Scientist: The target is a lysozyme from Serratia, or possibly one domain of it: MYQVLSENGFNFIKKSRRCCLSSYVNDEGEWAVGYGYNKNVGPGRTISELTALSLLQSDIMECEQRLNEIIMTPLAQYQFDAVLSLFYDVGPGVFGKRSGVEIWKSGNTSPMLTLINDAKLDDVSEYFSYWGVNSSKERLRLREEEKEIFLYGVYPL

The starting minibinder is: MSEEKKETLEEWKKEYRELRKAEPGYTPQDFLPYIHEKNGIKPSNLSTFIKDIKYVVEEVEKE

In silico complex, binder last:
Amino acid sequence: MYQVLSENGFNFIKKSRRCCLSSYVNDEGEWAVGYGYNKNVGPGRTISELTALSLLQSDIMECEQRLNEIIMTPLAQYQFDAVLSLFYDVGPGVFGKRSGVEIWKSGNTSPMLTLINDAKLDDVSEYFSYWGVNSSKERLRLREEEKEIFLYGVYPL
Amino acid sequence: MSEEKKETLEEWKKEYRELRKAEPGYTPQDFLPYIHEKNGIKPSNLSTFIKDIKYVVEEVEKE
């Protein structure tokens, strides 16, 4: 069954991130705008609130598509929402360049994805904390909130 | 903490220093998977592993 982000998940992603209507340089040194959209943005770009939401929805749809392709074991809605929030920030990974939720820099499948697909969900939650190491305080809090959503289905207000 | 764990953490500090020196822009997010794979970290040990790597990174970056 094709899973999509819930309204609670969408509201969590939105509330957990700044919305900047003028382009800015993010923590990775990339130009971004809106809720973190970073595809060919560049300096001096200004967008409307409606455009920021459209770009966020577009990014979320891409995340949904990829997660549905790689996750073979159905998740509870709150689990899917938490994984998507992490995936939105971290990405799938790139062989030889950087580790992510799908693949590690080595080319191996990430242990998080392997555990999900083996239905060993009790072992998954600490991988949210994994991605918070040496992050900003804001990102660390986000990873811990995602972990709480994954474990208990409780969305922070 | 055990003497064996202290030796492991010092070895990981040395590895992290060398990797940062060898690759400009090397990050903790590069180091975590590298050590995880090299040492065969199992899910039961993951929480301790995360804390240990955080400690290693913080100590080296204070230098």
């Amino acid at each position: 069954m094709y899973q999509v982000l819930s309204e609670n998940g969408f509201n969590f992603i939105k509330k957990s991130r700044r919305c900047c209507l003028s382009s800015y340089v993010n923590d990775e040194g990339e130009w971004a705008v809106g809720y973190g959209y970073n595809k060919n943005v560049g300096p001096g770009r200004t967008i409307s609130e409606l455009t920021a939401l459209s770009l966020l929805q577009s990014d979320i749809m891409e995340c949904e598509q990829r997660l549905n392709e790689i996750i073979m074991t159905p998740l509870a809605q709150y689990q899917f929402d938490a994984v998507l929030s992490l995936f939105y920030d971290v990405g799938p990974g790139v062989f030889g360049k950087r580790s992510g939720v799908e693949i590690w820099k080595s080319g191996n499948t990430s242990p998080m994805l392997t555990l999900i697909n083996d239905a060993k969900l009790d072992d998954v939650s600490e991988y949210f904390s994994y991605w918070g190491v040496n992050s900003s305080k804001e990102r660390l809090r986000l990873r811990e909130e995602e972990k709480e959503i994954f474990l208990y289905g409780v969305y922070p207000l | 903490m055990s003497e064996e764990k202290k030796e492991t953490l010092e070895e990981w500090k040395k590895e992290y220093r060398e990797l940062r020196k060898a690759e400009p822009g090397y990050t903790p997010q590069d180091f975590l998977p590298y050590i995880h794979e090299k040492n065969g970290i199992k899910p039961s040990n993951l929480s301790t592993f995360i804390k240990d790597i955080k400690y290693v990174v913080e100590e080296v970056e204070k230098e």

Colleague: Every structure and binding verdict here comes from computation, not measurement.

Scientist: If we swap in the L46P variant, does the binder hold the target any differently?

Colleague: Yes, it is predicted to lose hold. In the binder's third helix, L46 rests against target E126 and Y127. Proline touches target D123 instead, the pose shifts, and binder E23 loses its salt bridge to target K105. Proline lacks a backbone NH and may distort the helix.

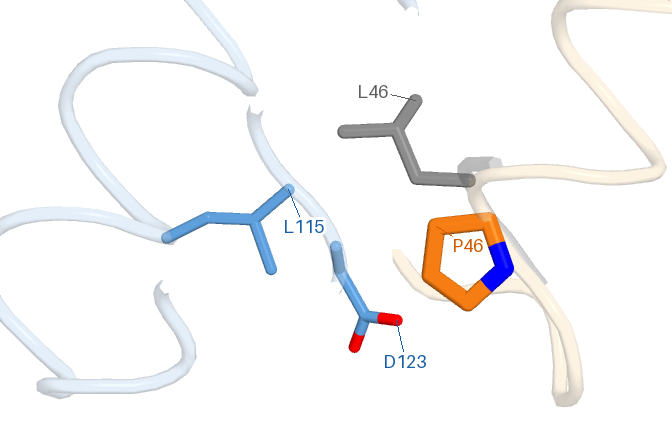
L46P near target L115 and D123, with the old binder laid onto the new pose, the old side chain gray, the new one orange and target residues blue. Only one of the repeated predictions is pictured each time, with dashes for its possible hydrogen bonds; only those that persist from model to model count as bonds in the text.

Scientist: Where does F49W stand relative to the incumbent, our best design so far?

Colleague: Far behind in predicted binding. Binder F49, also in helix 3, only grazes target Y130, and tryptophan finds no lasting contact. Binder D30 also loses its salt bridge to target K105. The larger ring may disturb how the binder's helices sit together.

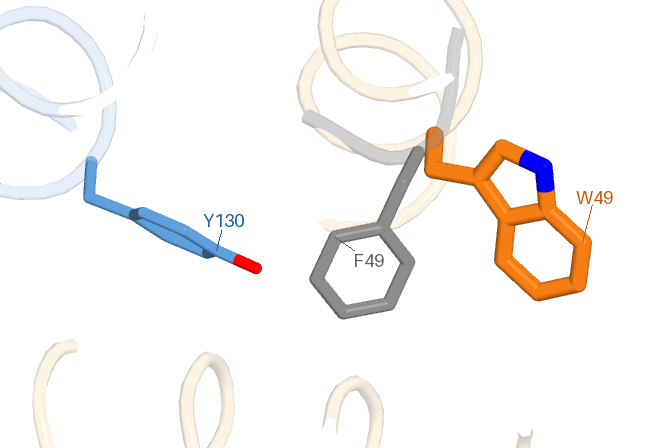
F49W beside target Y130.

Scientist: Would you expect E37D to loosen the hold?

Colleague: Yes, greatly, in the prediction. Binder E37, in helix 2, lies against target W104 and hydrogen bonds to S106 and N108 in the same loop. Aspartate keeps those partners, but binder P33 leaves target S99 and Y130. Perhaps reaching the loop with a shorter side chain pulls the helix out of place.

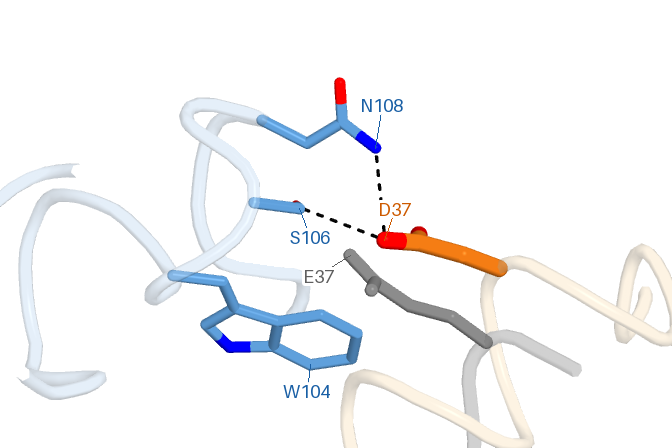
E37D with target W104, S106 and N108.

Scientist: Does E37M change the hold?

Colleague: Yes, the predicted hold is far weaker, with no reliable placement on the target. Methionine has the length but no carboxylate, so it probably cannot replace the hydrogen bonds to target S106 and N108.

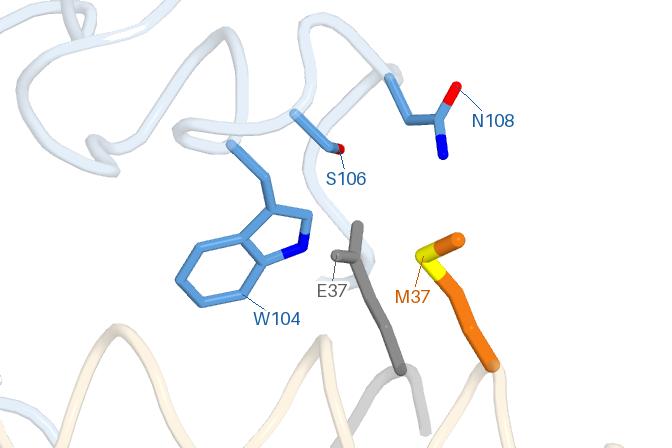
E37M with target W104, S106 and N108.

Scientist: Where does D30V stand?

Colleague: Far behind the incumbent, as modelled. Binder D30, in helix 2, pairs with the positive charge of target K105. Valine cannot do that and is less suited to a helix. Either could matter, but the pose is too uncertain to tell.

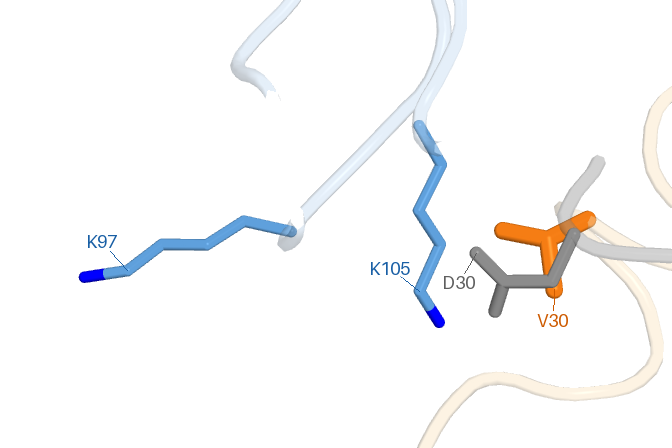
D30V laid onto the earlier design's pose, near target K97 and K105.

Scientist: Would you expect E37Q with L46I to loosen the hold?

Colleague: Yes, the computed loss is large. Binder Q37 keeps target W104 and S106 but drops the hydrogen bond to N108, while I46 keeps leucine's partners. Binder E23's salt bridge also disappears. Removing the charge at 37 is a plausible cause, though the mutations aren't tested separately.

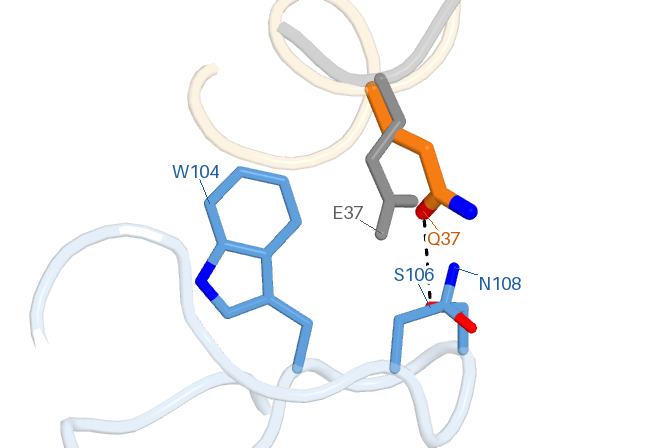
E37Q with target W104, S106 and N108.

Scientist: If we swap in I50L, does the binder hold on any differently?

Colleague: Yes, it is predicted to hold better, and this becomes the incumbent. Binder I50, in helix 3, sits against target S129 and Y130. Leucine keeps both and adds V133. Branching farther from the backbone probably lets it fit that largely nonpolar patch more closely.

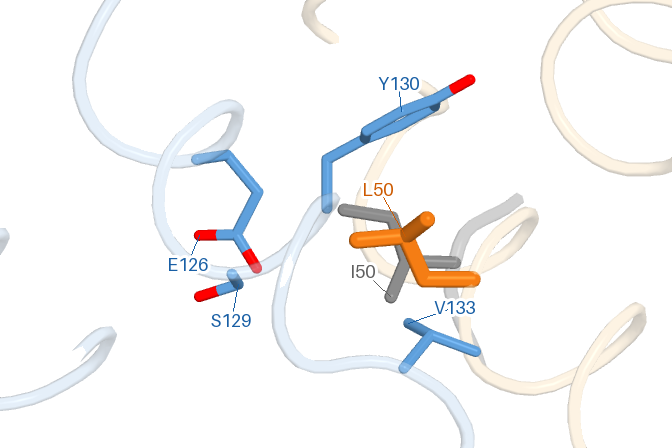
I50L among target E126, S129, Y130 and V133.

Scientist: Where does L50Y stand against that design?

Colleague: Behind it in predicted binding. Tyrosine keeps leucine's partners and adds a hydrogen bond to the backbone of target E126. But binder P33 leaves target S99, and binder P43 leaves target L115. The bulky ring may gain locally while unseating the rest.

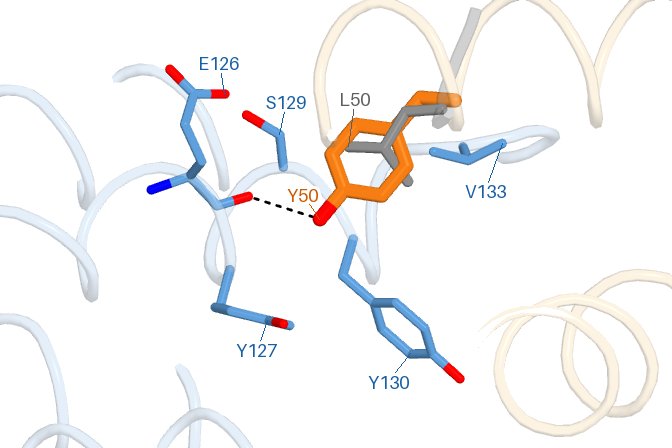
L50Y among target E126, Y127, S129, Y130 and V133.

Scientist: Would you expect E23G with K54L to loosen the hold?

Colleague: Yes, the modelled hold is much looser. Glycine removes the salt bridge from the binder's loop to target K105. In helix 3, K54 only brushes target V133 and N134, whereas leucine meets Y130. The pose shifts, and binder L50 loses target V133. Either mutation could be responsible.

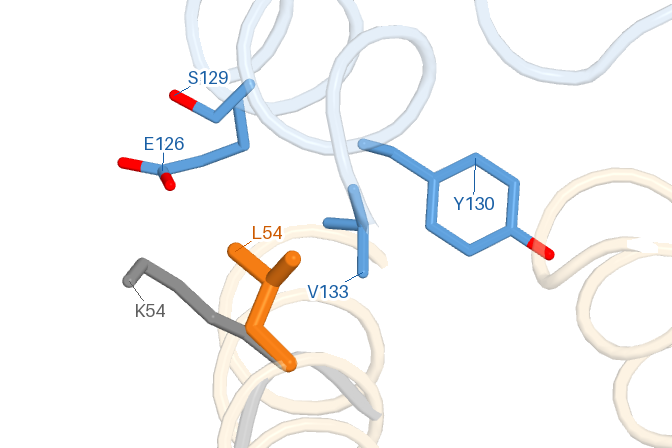
K54L near target E126, S129, Y130 and V133, with the old binder laid onto the new pose.

Scientist: Does the E37H variant hold on any differently?

Colleague: Yes, it is predicted to hold far worse, with no dependable pose. Histidine can form hydrogen bonds, but its mostly neutral ring probably cannot match glutamate's charge and reach toward target S106 and N108.

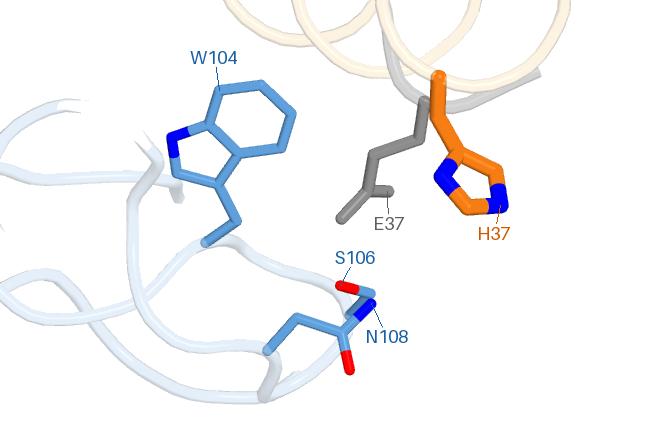
E37H with target W104, S106 and N108.

Scientist: Where does H36M stand?

Colleague: Far behind, by prediction. Binder H36, in helix 2, nestles against target W104 and P111 and hydrogen bonds to Y127. Methionine keeps only P111, and the binder shifts, with its Q29 trading a backbone hydrogen bond at target V133 for one at Y130. A ring with a polar group seems to help position this helix.

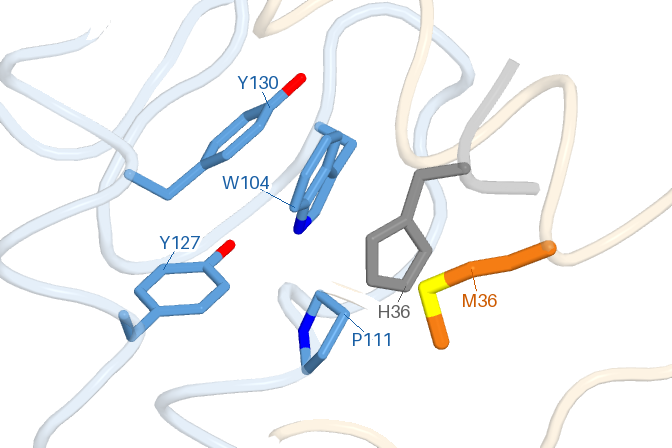
H36M among target W104, P111, Y127 and Y130.

Scientist: Would you expect P28T with S47K to loosen the hold?

Colleague: No, the predicted hold tightens, and both mutations join L50 in the incumbent. In helix 2, binder P28 merely touches target N134; threonine adds a hydrogen bond to it and reaches V133. In helix 3, K47 lies along target E126, which serine scarcely reaches, though no salt bridge appears. Binder V57 loses target N134. The credit can't be divided between the mutations.

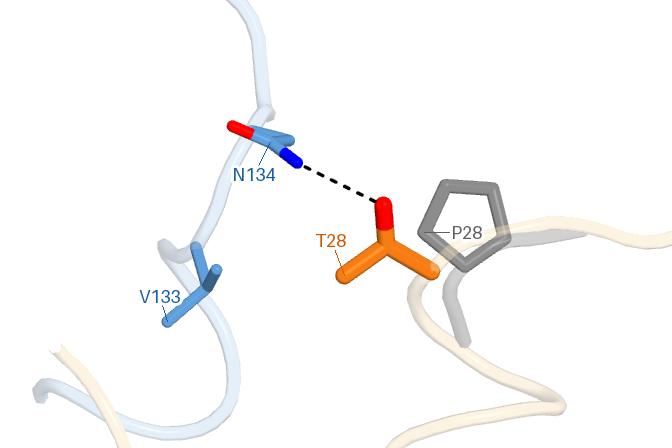
P28T beside target V133 and N134.

Scientist: If we swap in T28P and L50I, keeping K47, does the hold change?

Colleague: Yes, it weakens in the prediction. Both restored binder residues lose target V133, and position 28 loses its hydrogen bond to target N134. That fits leucine's earlier advantage, but leaves threonine's own contribution unsettled.

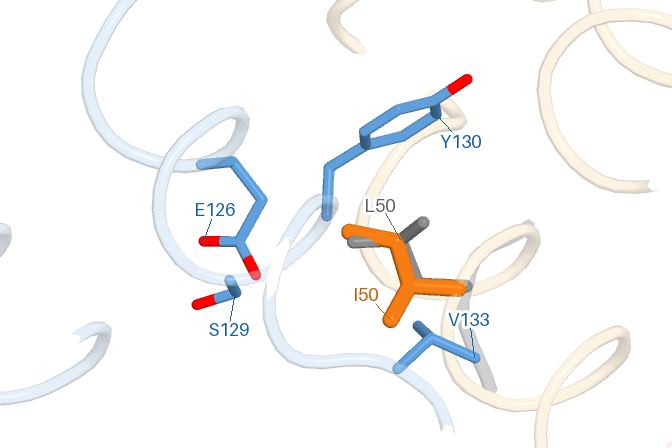
L50I among target E126, S129, Y130 and V133.

Scientist: Where does P33F stand relative to the incumbent?

Colleague: Behind it, as computed. Binder P33, in helix 2, fits against target S99 and W104. Phenylalanine adds Y130 and W131, but binder H36 loses target P111 and switches its hydrogen bond from Y127 to Y130. The added contact seems to come at a neighbor's expense.

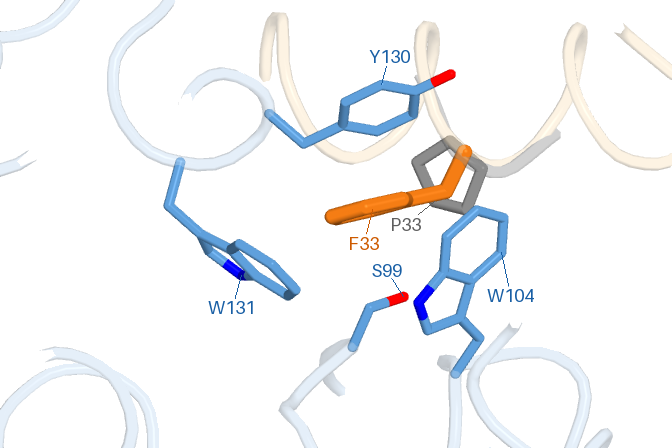
P33F among target S99, W104, Y130 and W131.

Scientist: Would you expect H36Y to loosen the hold?

Colleague: No, the predicted hold is about the same, so H36 stays. Tyrosine preserves the contacts with target W104 and P111 and the hydrogen bond to Y127, and also leans against that residue. Unlike methionine, it supplies both a ring and a polar group, which may be why it is tolerated.

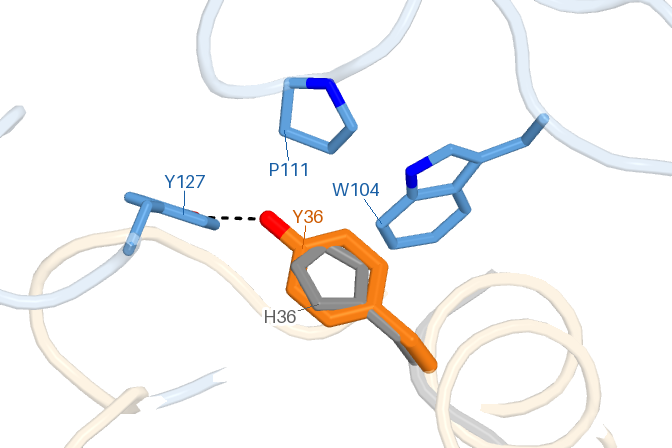
H36Y among target W104, P111 and Y127.

Scientist: Does P43R change how the binder holds on?

Colleague: Yes, it is predicted to lose hold. Binder P43, in helix 3, touches target L115 and D123. Arginine keeps both and forms a salt bridge with D123, but brings its positive charge near target K120. Binder H36 also loses target P111 and its hydrogen bond to Y127. Repulsion and displacement may outweigh the new bridge.

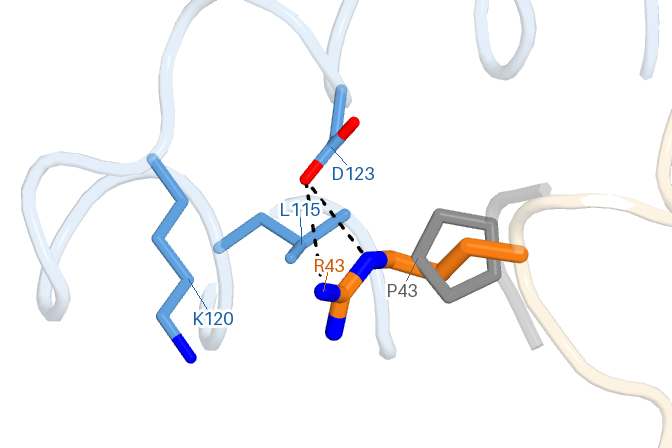
P43R near target L115, K120 and D123.

Scientist: Where does E37A stand?

Colleague: Far behind in predicted binding. Alanine keeps no steady contact with the target, presumably being too short for W104 and unable to hydrogen bond to S106 or N108 through its side chain.

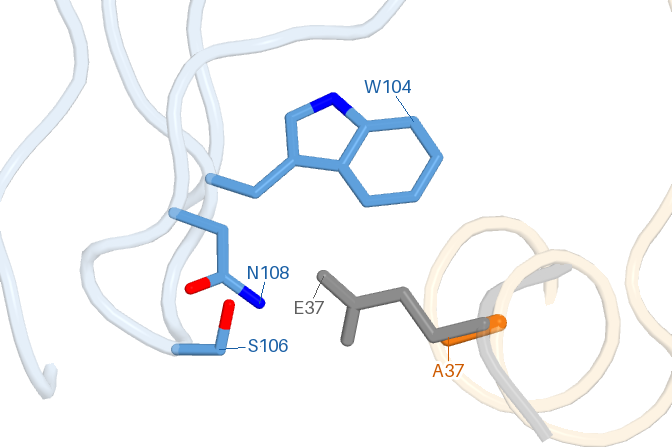
E37A with target W104, S106 and N108.

Scientist: Would you expect P33V with L50I to loosen the hold?

Colleague: Yes, it loosens in the model. Binder V33 keeps target W104 but loses S99, and I50 again misses target V133. As with phenylalanine at 33, binder H36 loses target P111 and its hydrogen bond to Y127. Proline may help seat that neighbor, though the isoleucine alone could explain the decline.

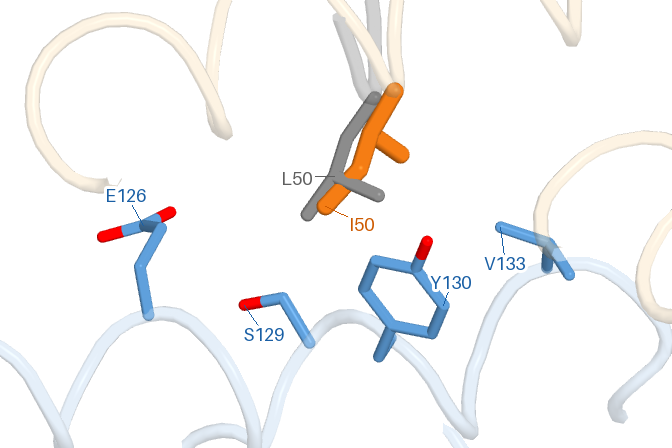
L50I among target E126, S129, Y130 and V133.

Scientist: If we swap in L46N, does the binder hold on any differently?

Colleague: Yes, it is predicted to hold better and becomes the incumbent. Asparagine keeps leucine's contacts with target E126 and Y127, reaches Y130, and hydrogen bonds to both tyrosines. Binder H36 and F49 also settle against target Y130. A compact amide seems to suit these tyrosines, whose polar groups leucine cannot engage.

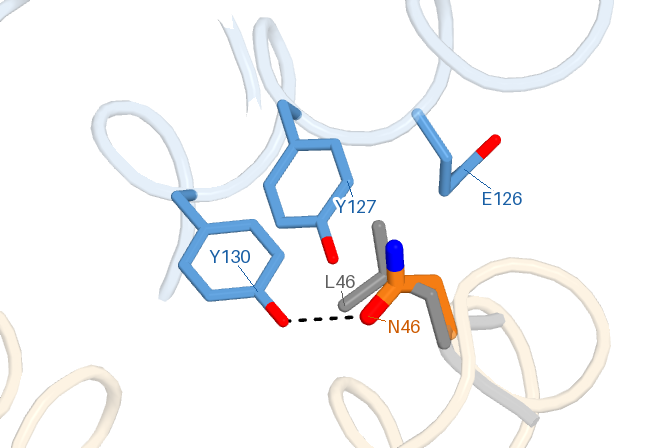
L46N among target E126, Y127 and Y130.

Scientist: Which design is best overall?

Colleague: That one, carrying P28T, L46N, S47K and I50L. Its predicted binding is far better than the starting design's, and its interface is modelled with confidence: MSEEKKETLEEWKKEYRELRKAEPGYTTQDFLPYIHEKNGIKPSNNKTFLKDIKYVVEEVEKE

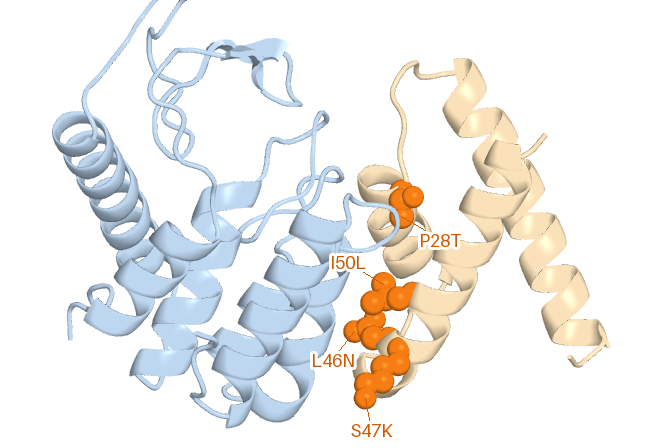
The whole final complex, with the target pale blue, the binder pale orange and side chains that differ from the start as orange spheres.

Scientist: So what does this target want from a binder?

Colleague: Along binder helix 2, the predictions favor glutamate at 37, facing target W104, S106 and N108. Every replacement fares far worse, even aspartate, so both length and charge seem to matter. They favor histidine or tyrosine at 36 and compact proline at 33, both positions against target W104. Target K105 appears to want acidic partners, supplied by binder D30 and the loop residue E23.

Along binder helix 3, they favor asparagine at 46 for hydrogen bonds to target Y127 and Y130, and leucine at 50 to reach target V133. Binder T28 and K47, facing target N134 and E126 respectively, are supported only as a pair.

The predictions argue against proline at binder position 46, larger rings at 33, 49 or 50, and arginine at 43 near target K120. An added contact seems most useful when it leaves the existing ones in place.